Biochemist: The target is a PaaI family thioesterase: MTDIPAGFEPFYRKSPVTEPWEPIYCKKTPDAVVLAVRLAKAHTNARGFAHGGFISALADNAMGHSLVSKLDPERQSAVTVNLTVDFLGSAQIGQWVEFTTTFVKTGGTLCFTQCFVSADGVPVARANAVFRVVERTI

The starting minibinder is: FLLAGITEQEVEDAKEALQEQNEIALKKIAGQFSKEQIEALRKHVSAEVQRTYDEYKAVYESQ

Folding the sequences together gives this model.
């Protein structure tokens, strides 16, 4: 019921768009910030499956945080230019859903990422994003 | 505008990165789907790369 896999802890960032989906967990690795949820009603469509919009938003979030972790986070941020999601399967309430960024290629201004979304270890979506690196103000 | 100032190198970088990502994804999921489903997905994601490339190239050329 409340078991979370080893290495995950509550996600340290808060934002208004993700507040309804809490608790969100993270696992920091050398290459990425993995996000995860225990799928619950708040993450689902009317039929009890993970909502495509929820999947898309958290995949974007996971890719963005993973990218920025490889930049200078005090001076740089990233803005989503393009987000594409391929839905491969479904996830149900009770499953552990992980958003893992496995590809990050940084360029000058544009950066490219790919994320796999798994439910209990089985891929259910693939996402990619193009980000523009911007300088933080203040 | 988020693509403002895109360079020719960045247009090519986008194509290359998206193609590489697609190969990784198709290999990762190959065991979950039939050969016909994988081929359909390959066609779909290849068309997406081409559309992105054309869009970015058009922005570059308009500058």
């Amino acid at each position: 019921m409340t078991d979370i896999p080893a290495g995950f802890e509550p996600f340290y960032r808060k934002s208004p768009v993700t507040e309804p989906w809490e608790p969100i967990y993270c696992k920091k690795t050398p290459d990425a910030v993995v996000l995860a949820v225990r799928l619950a009603k708040a993450h689902t469509n009317a039929r009890g499956f993970a909502h495509g919009g929820f999947i898309s938003a958290l995949a974007d979030n996971a890719m963005g945080h993973s990218l920025v972790s490889k930049l200078d986070p005090e001076r740089q941020s990233a803005v989503t230019v393009n987000l594409t999601v391929d839905f491969l399967g479904s996830a149900q309430i009770g499953q552990w859903v992980e958003f893992t960024t496995t590809f990050v290629k940084t360029g000058g201004t544009l950066c490219f990422t790919q994320c796999f979304v798994s439910a209990d270890g089985v891929p259910v979506a693939r996402a990619n994003a193009v980000f523009r690196v911007v300088e933080r103000t203040i | 505008f988020l693509l403002a100032g895109i360079t020719e190198q960045e247009v090519e970088d986008a194509k290359e990165a998206l193609q590489e990502q697609n190969e990784i994804a198709l290999k990762k999921i190959a065991g979950q789907f039939s050969k016909e489903q994988i081929e359909a997905l390959r066609k779909h994601v290849s068309a997406e790369v081409q559309r992105t490339y054309d869009e970015y190239k058009a922005v570059y050329e308009s500058q």

How does it sit?

Structural biologist: All structures and binding outcomes here are computed, not measured. The binder's first helix lies across the target's strands, covering target F103, F112 and F116. Its opening loop meets target V79, V81 and R132, and its second helix passes target D86.

Biochemist: Is the candidate with binder substitutions F33H and Y56I better, worse or the same as the start?

Structural biologist: Predicted to be far worse. Binder F33 rests against target L88, while binder Y56 grazes target V81, N82, L110 and V130. Losing hydrophobic surface may matter, but the candidate has no reliable pose to inspect.

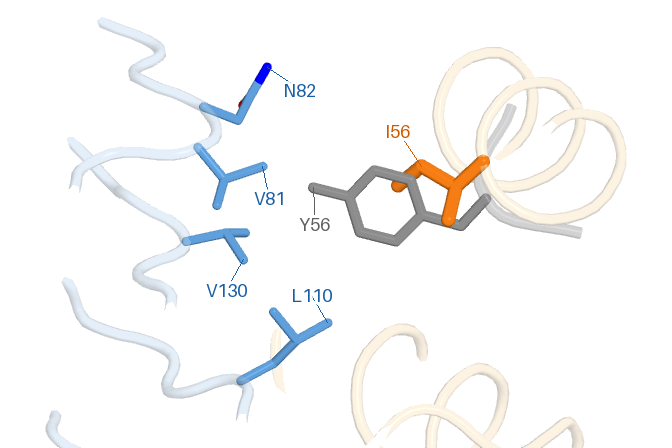
Y56I overlaid on the starting pose near target V81, N82, L110 and V130, with the old side chain gray, the new orange and target residues blue. Throughout, dashed lines are the polar contacts of just the one model drawn; only those that persist from model to model count as bonds in the text.

Biochemist: Do Q21R, K28R, F33I and L41H make it stick better?

Structural biologist: No, predicted binding is much worse, with no dependable placement. Binder Q21 hydrogen-bonds with target T113, Q114 and N128. A longer, charged arginine may not fit that network, though the other substitutions could share the blame.

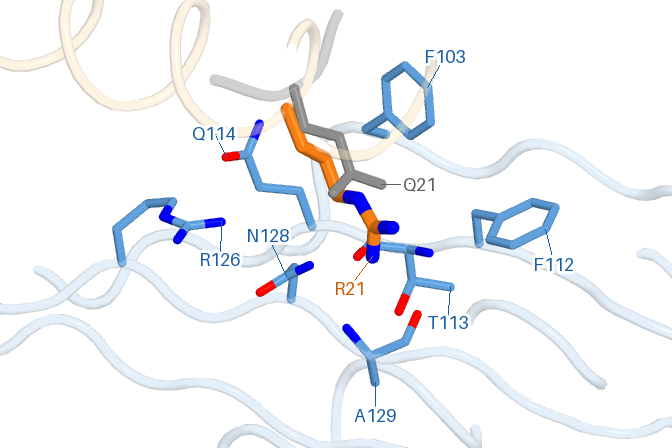
Q21R overlaid on the starting pose near target T113, Q114 and N128.

Biochemist: Summarise the consequence of L2M, A4L, A17K and I24V.

Structural biologist: Greatly reduced predicted binding, and an uncertain pose. Binder L2 and A4 originally hold target R132 through backbone hydrogen bonds, and the small A17 tucks against target F103 and F112. Lysine there might crowd those rings or bury a charge.

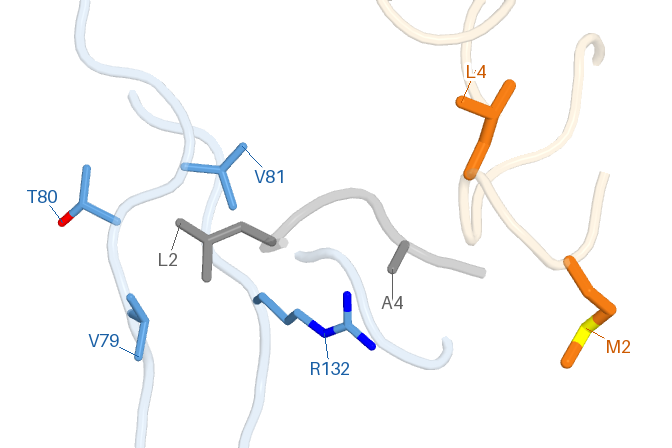
L2M and A4L overlaid on the starting pose near target V79, V81 and R132.

Biochemist: Do A14V and E48R cost us anything?

Structural biologist: No, they gain predicted binding, making this the current lead. Valine offers target F112 more hydrophobic surface than alanine. Glutamate sits near the equally negative target D86, whereas arginine forms a salt bridge with it and touches target T84. That plausibly outweighs having the positive target R126 nearby.

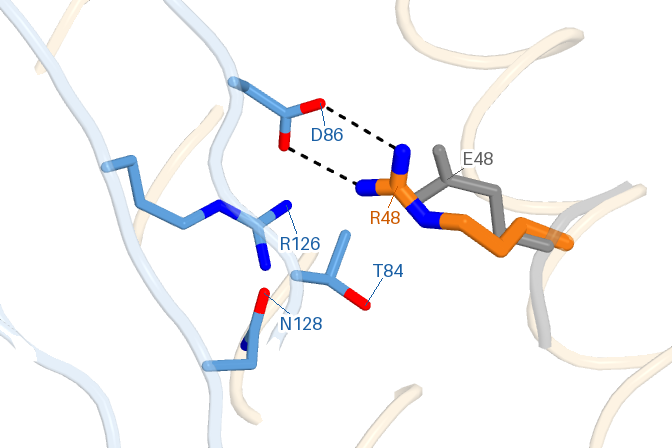
E48R beside target T84, D86 and R126.

Biochemist: Any benefit from L2M, E10P, E20F and K28I?

Structural biologist: None, they are a major predicted liability, leaving no trustworthy pose. Binder E10 hydrogen-bonds to the target loop at T109 and L110. Proline cannot replace those bonds and may distort the helix, making it one likely culprit.

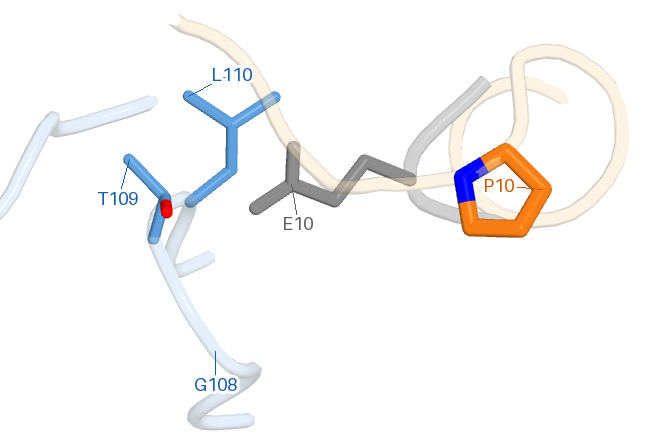
E10P beside target G108, T109 and L110.

Biochemist: I need something at least as good as the current lead. Does Q21N with I24S clear that bar?

Structural biologist: No, it is predicted to fall far short, and its placement is unresolved. Asparagine may be too short for glutamine's hydrogen bonds, and serine offers little to replace isoleucine against target F103.

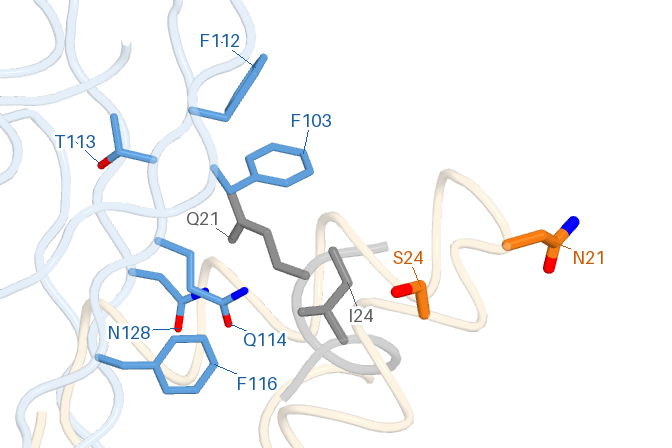
Q21N and I24S overlaid on the lead's pose near target F103, Q114 and N128.

Biochemist: Is A17M with I24Y better, worse or the same?

Structural biologist: Worse, by prediction. Methionine keeps target F112 and adds F103 and K105, while position 24 shifts from target F103 to F116. However, binder E10 and Q32 each lose a hydrogen bond to the target backbone, so the extra bulk may disturb the fit elsewhere.

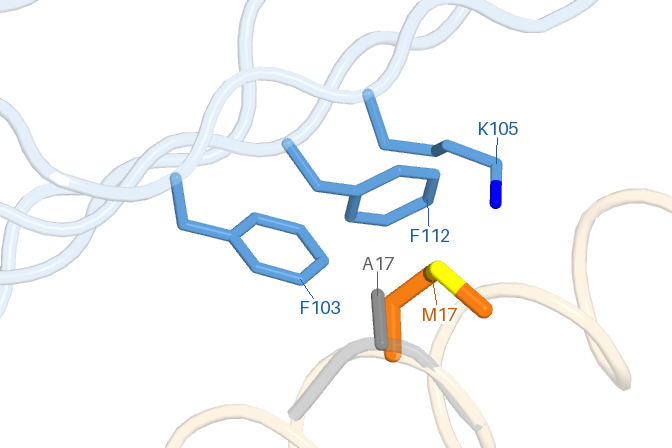
A17M beside target F103, K105 and F112.

Biochemist: Do L18M, E20S, R48E and Y56F improve binding?

Structural biologist: No, modelled binding is far worse, with no clear pose. R48E removes the salt-bridge partner of target D86 and presumably restores repulsion. The contacts of binder E20 with target F103 and binder Y56 with target L110 could also suffer.

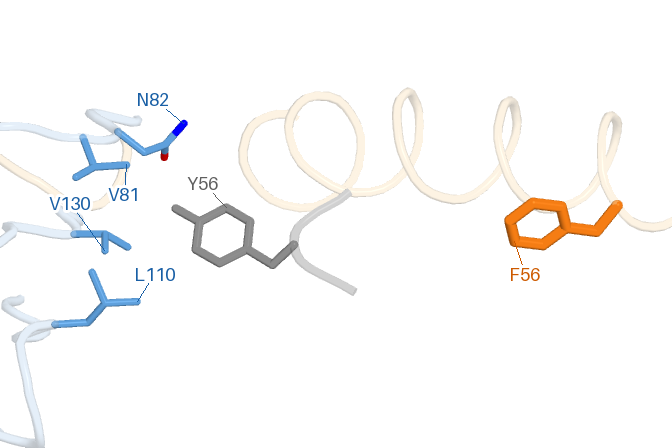
Y56F overlaid on the lead's pose near target V81, L110 and V130.

Biochemist: What is the consequence of F33V with V45L?

Structural biologist: Reduced predicted binding. The smaller valine no longer reaches target L88, and neighbouring binder Q32 loses its hydrogen bond to target P123. Binder L45 only skims target R126, and a new salt bridge from binder E20 to target K105 apparently fails to compensate.

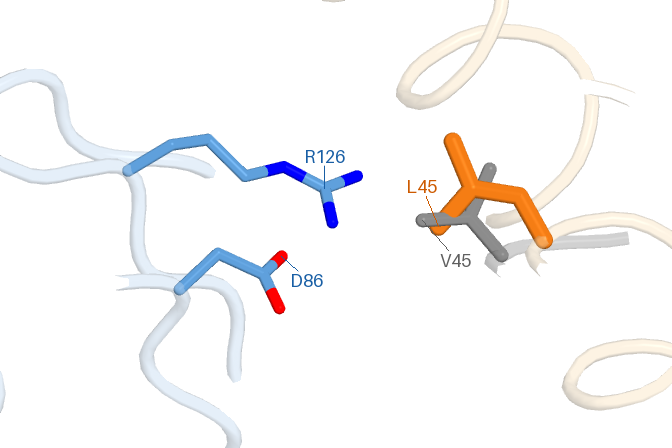
V45L beside target D86 and R126.

Biochemist: Is there a cost to E10D with L18H?

Structural biologist: No, predicted binding improves, and this becomes the current lead. The shorter aspartate keeps the loop hydrogen bonds and now also nestles against target T109, while binder D13 gains a salt bridge to target K105. Position 18 stays marginal, so a snugger loop fit seems plausible, though neither substitution is isolated.

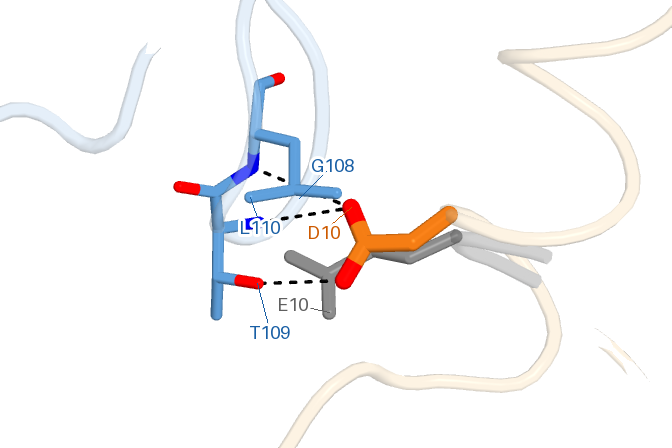
E10D beside target G108, T109 and L110.

Biochemist: Any benefit from L3F and E20F?

Structural biologist: None, the predicted loss is large. Position 3 still meets target V81, but position 20 leaves target F103. Binder E16 also loses its salt bridge to target K105, and binder I24 its contact with target F116, suggesting the helix sits less well.

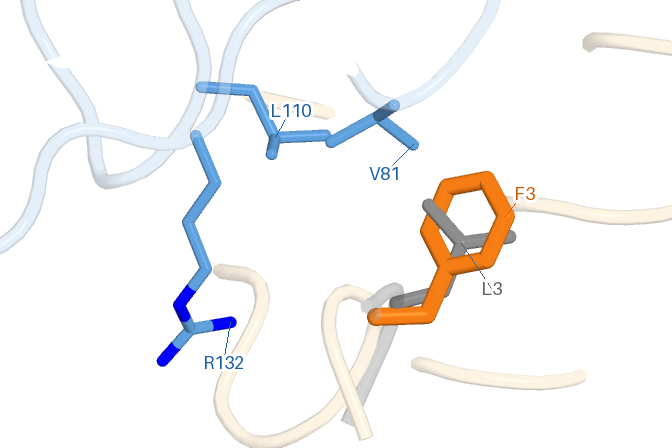
L3F beside target V81, L110 and R132.

Biochemist: Does D10N with E20D at least match the current lead?

Structural biologist: No, it falls far short in the prediction and cannot be placed reliably. Neutral asparagine may hold the backbone of target T109 and L110 less well than a carboxylate, and shortening binder E20 may withdraw it from target F103.

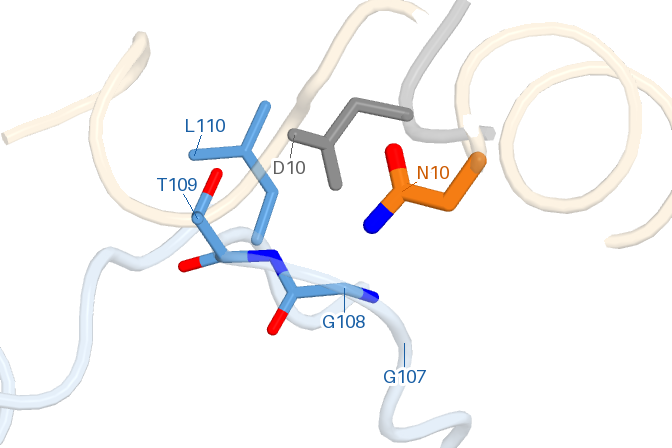
D10N overlaid on the lead's pose near target T109 and L110.

Biochemist: Better, worse or the same with F1N, V14L, A25L and Q32M?

Structural biologist: Predicted to be better, so this is now the current lead. Binder L14 stays on target F112, and binder L25 on target F116 and R126, perhaps filling space more fully. Methionine keeps touching target P123 but gives up glutamine's hydrogen bond, and binder N1 just brushes target R132. No single substitution can take the credit.

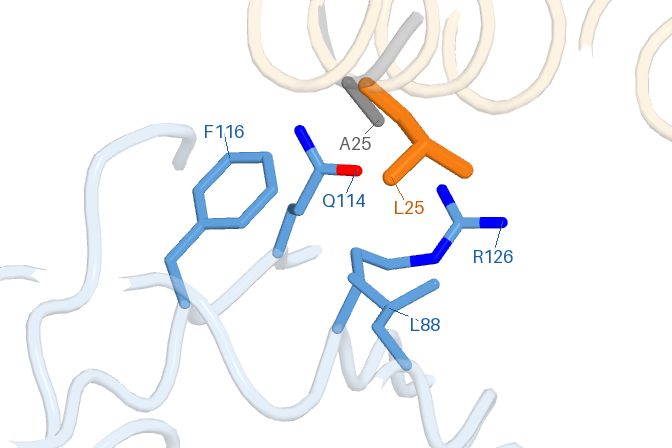
A25L beside target L88, F116 and R126.

Biochemist: Do D10E and H18F make it stick better?

Structural biologist: No, predicted binding stays roughly where it is, so the current lead stands. Glutamate keeps the bonds to the target backbone but loses the one to target T109's side chain. Phenylalanine meets target V130 more fully than histidine, possibly offsetting that.

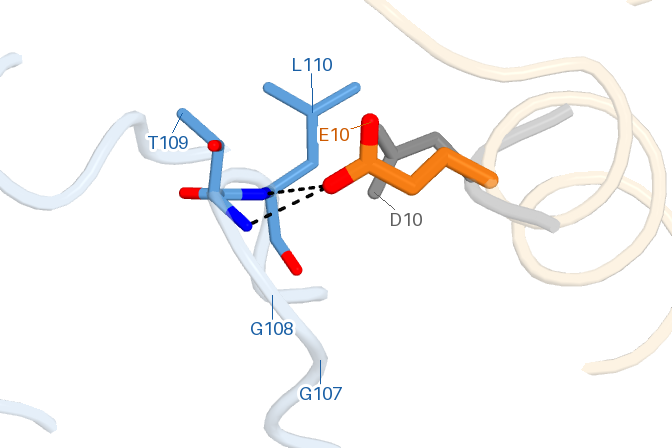
D10E beside target G108, T109 and L110.

Biochemist: Summarise the effect of L3E, D10T, L25D and M32L.

Structural biologist: Sharply reduced predicted binding, without a credible pose. Acids replace the leucines covering target V81 and F116, where burying charge is probably costly. Threonine also removes the carboxylate that holds the target loop.

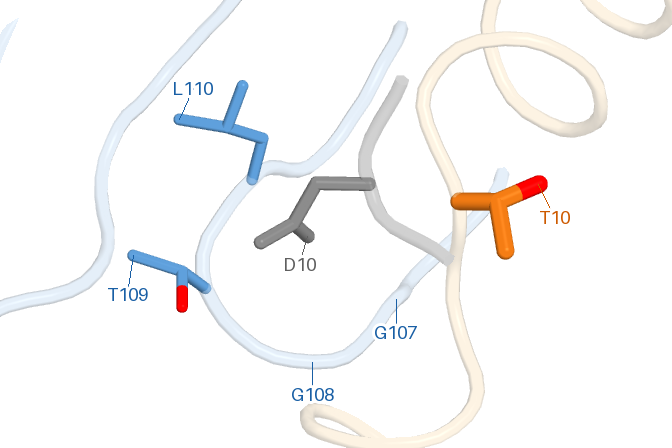
D10T overlaid on the lead's pose near target T109 and L110.

Biochemist: Do L14A, K27S, K28E and R48E cost us anything?

Structural biologist: Yes, a great deal of predicted binding. Binder A14 and E28 now scarcely reach target F112 and F116, respectively. Binder E48 hydrogen-bonds to target T84 but again confronts the negative target D86, and binder D10 lets go of target L110. Position 27 has no lasting contact either way.

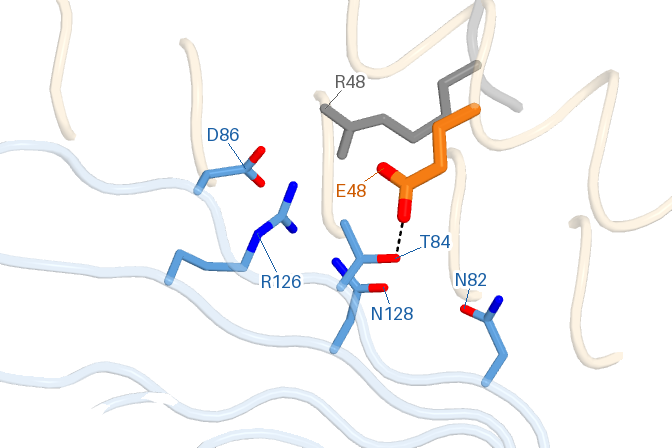
R48E beside target T84, D86 and R126.

Biochemist: Any benefit from L3A, E20A, M32K and F33L?

Structural biologist: None, they are a heavy predicted liability. Binder A20 still touches target F103, but position 3 loses target V81, lysine only grazes target P123, and position 33 loses its faint contact with target L88. Thinner packing at both ends of the interface may explain it.

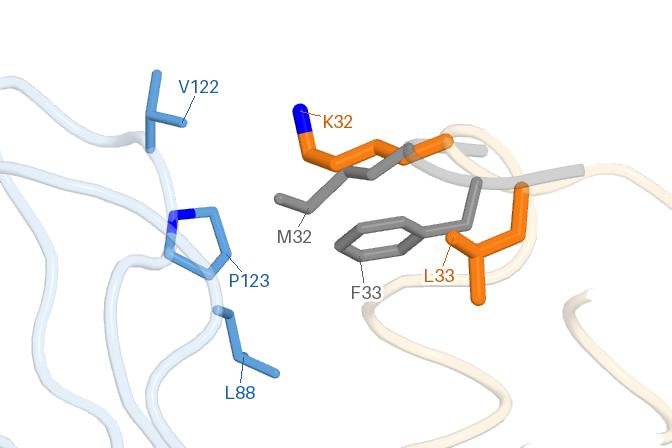
M32K and F33L beside target L88, V122 and P123.

Biochemist: Which design comes out best overall?

Structural biologist: The one carrying F1N, E10D, A14L, L18H, A25L, Q32M and E48R. It is predicted to bind far better than the start, with a confidently modelled interface.

Its sequence is: NLLAGITEQDVEDLKEAHQEQNEILLKKIAGMFSKEQIEALRKHVSARVQRTYDEYKAVYESQ

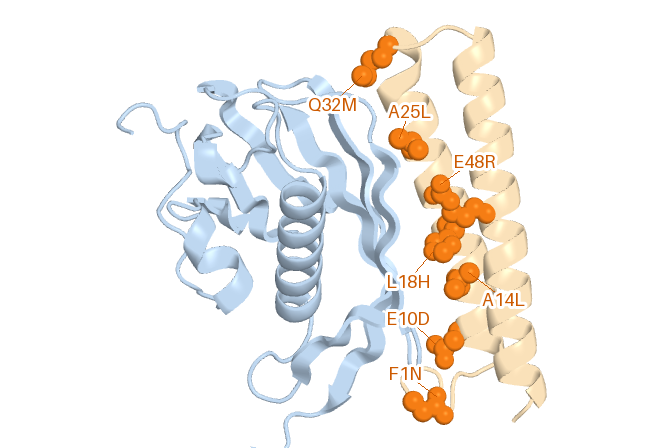
The final complex, with the target pale blue, the binder pale orange and side chains that differ from the start as orange spheres.

Biochemist: So what does this target want from a binder?

Structural biologist: The predictions favor hydrophobic cover for its strands: binder L2 and L3 over target V81, leucine at 14 against target F112, and leucine at 25 against target F116, with a small residue at 17 and isoleucine at 24. They also favor three polar anchors: an acid at 10 for the target loop at T109 and L110, glutamine at 21 for target T113, Q114 and N128, and arginine at 48 opposite target D86.

They argue against an acid at 48, charges replacing the packing leucines, and extra bulk at 17 and 24 together. Keep binder E20 and F33 too, since every candidate replacing either is predicted to bind worse. Because the substitutions always come in groups, each single-position preference remains an inference.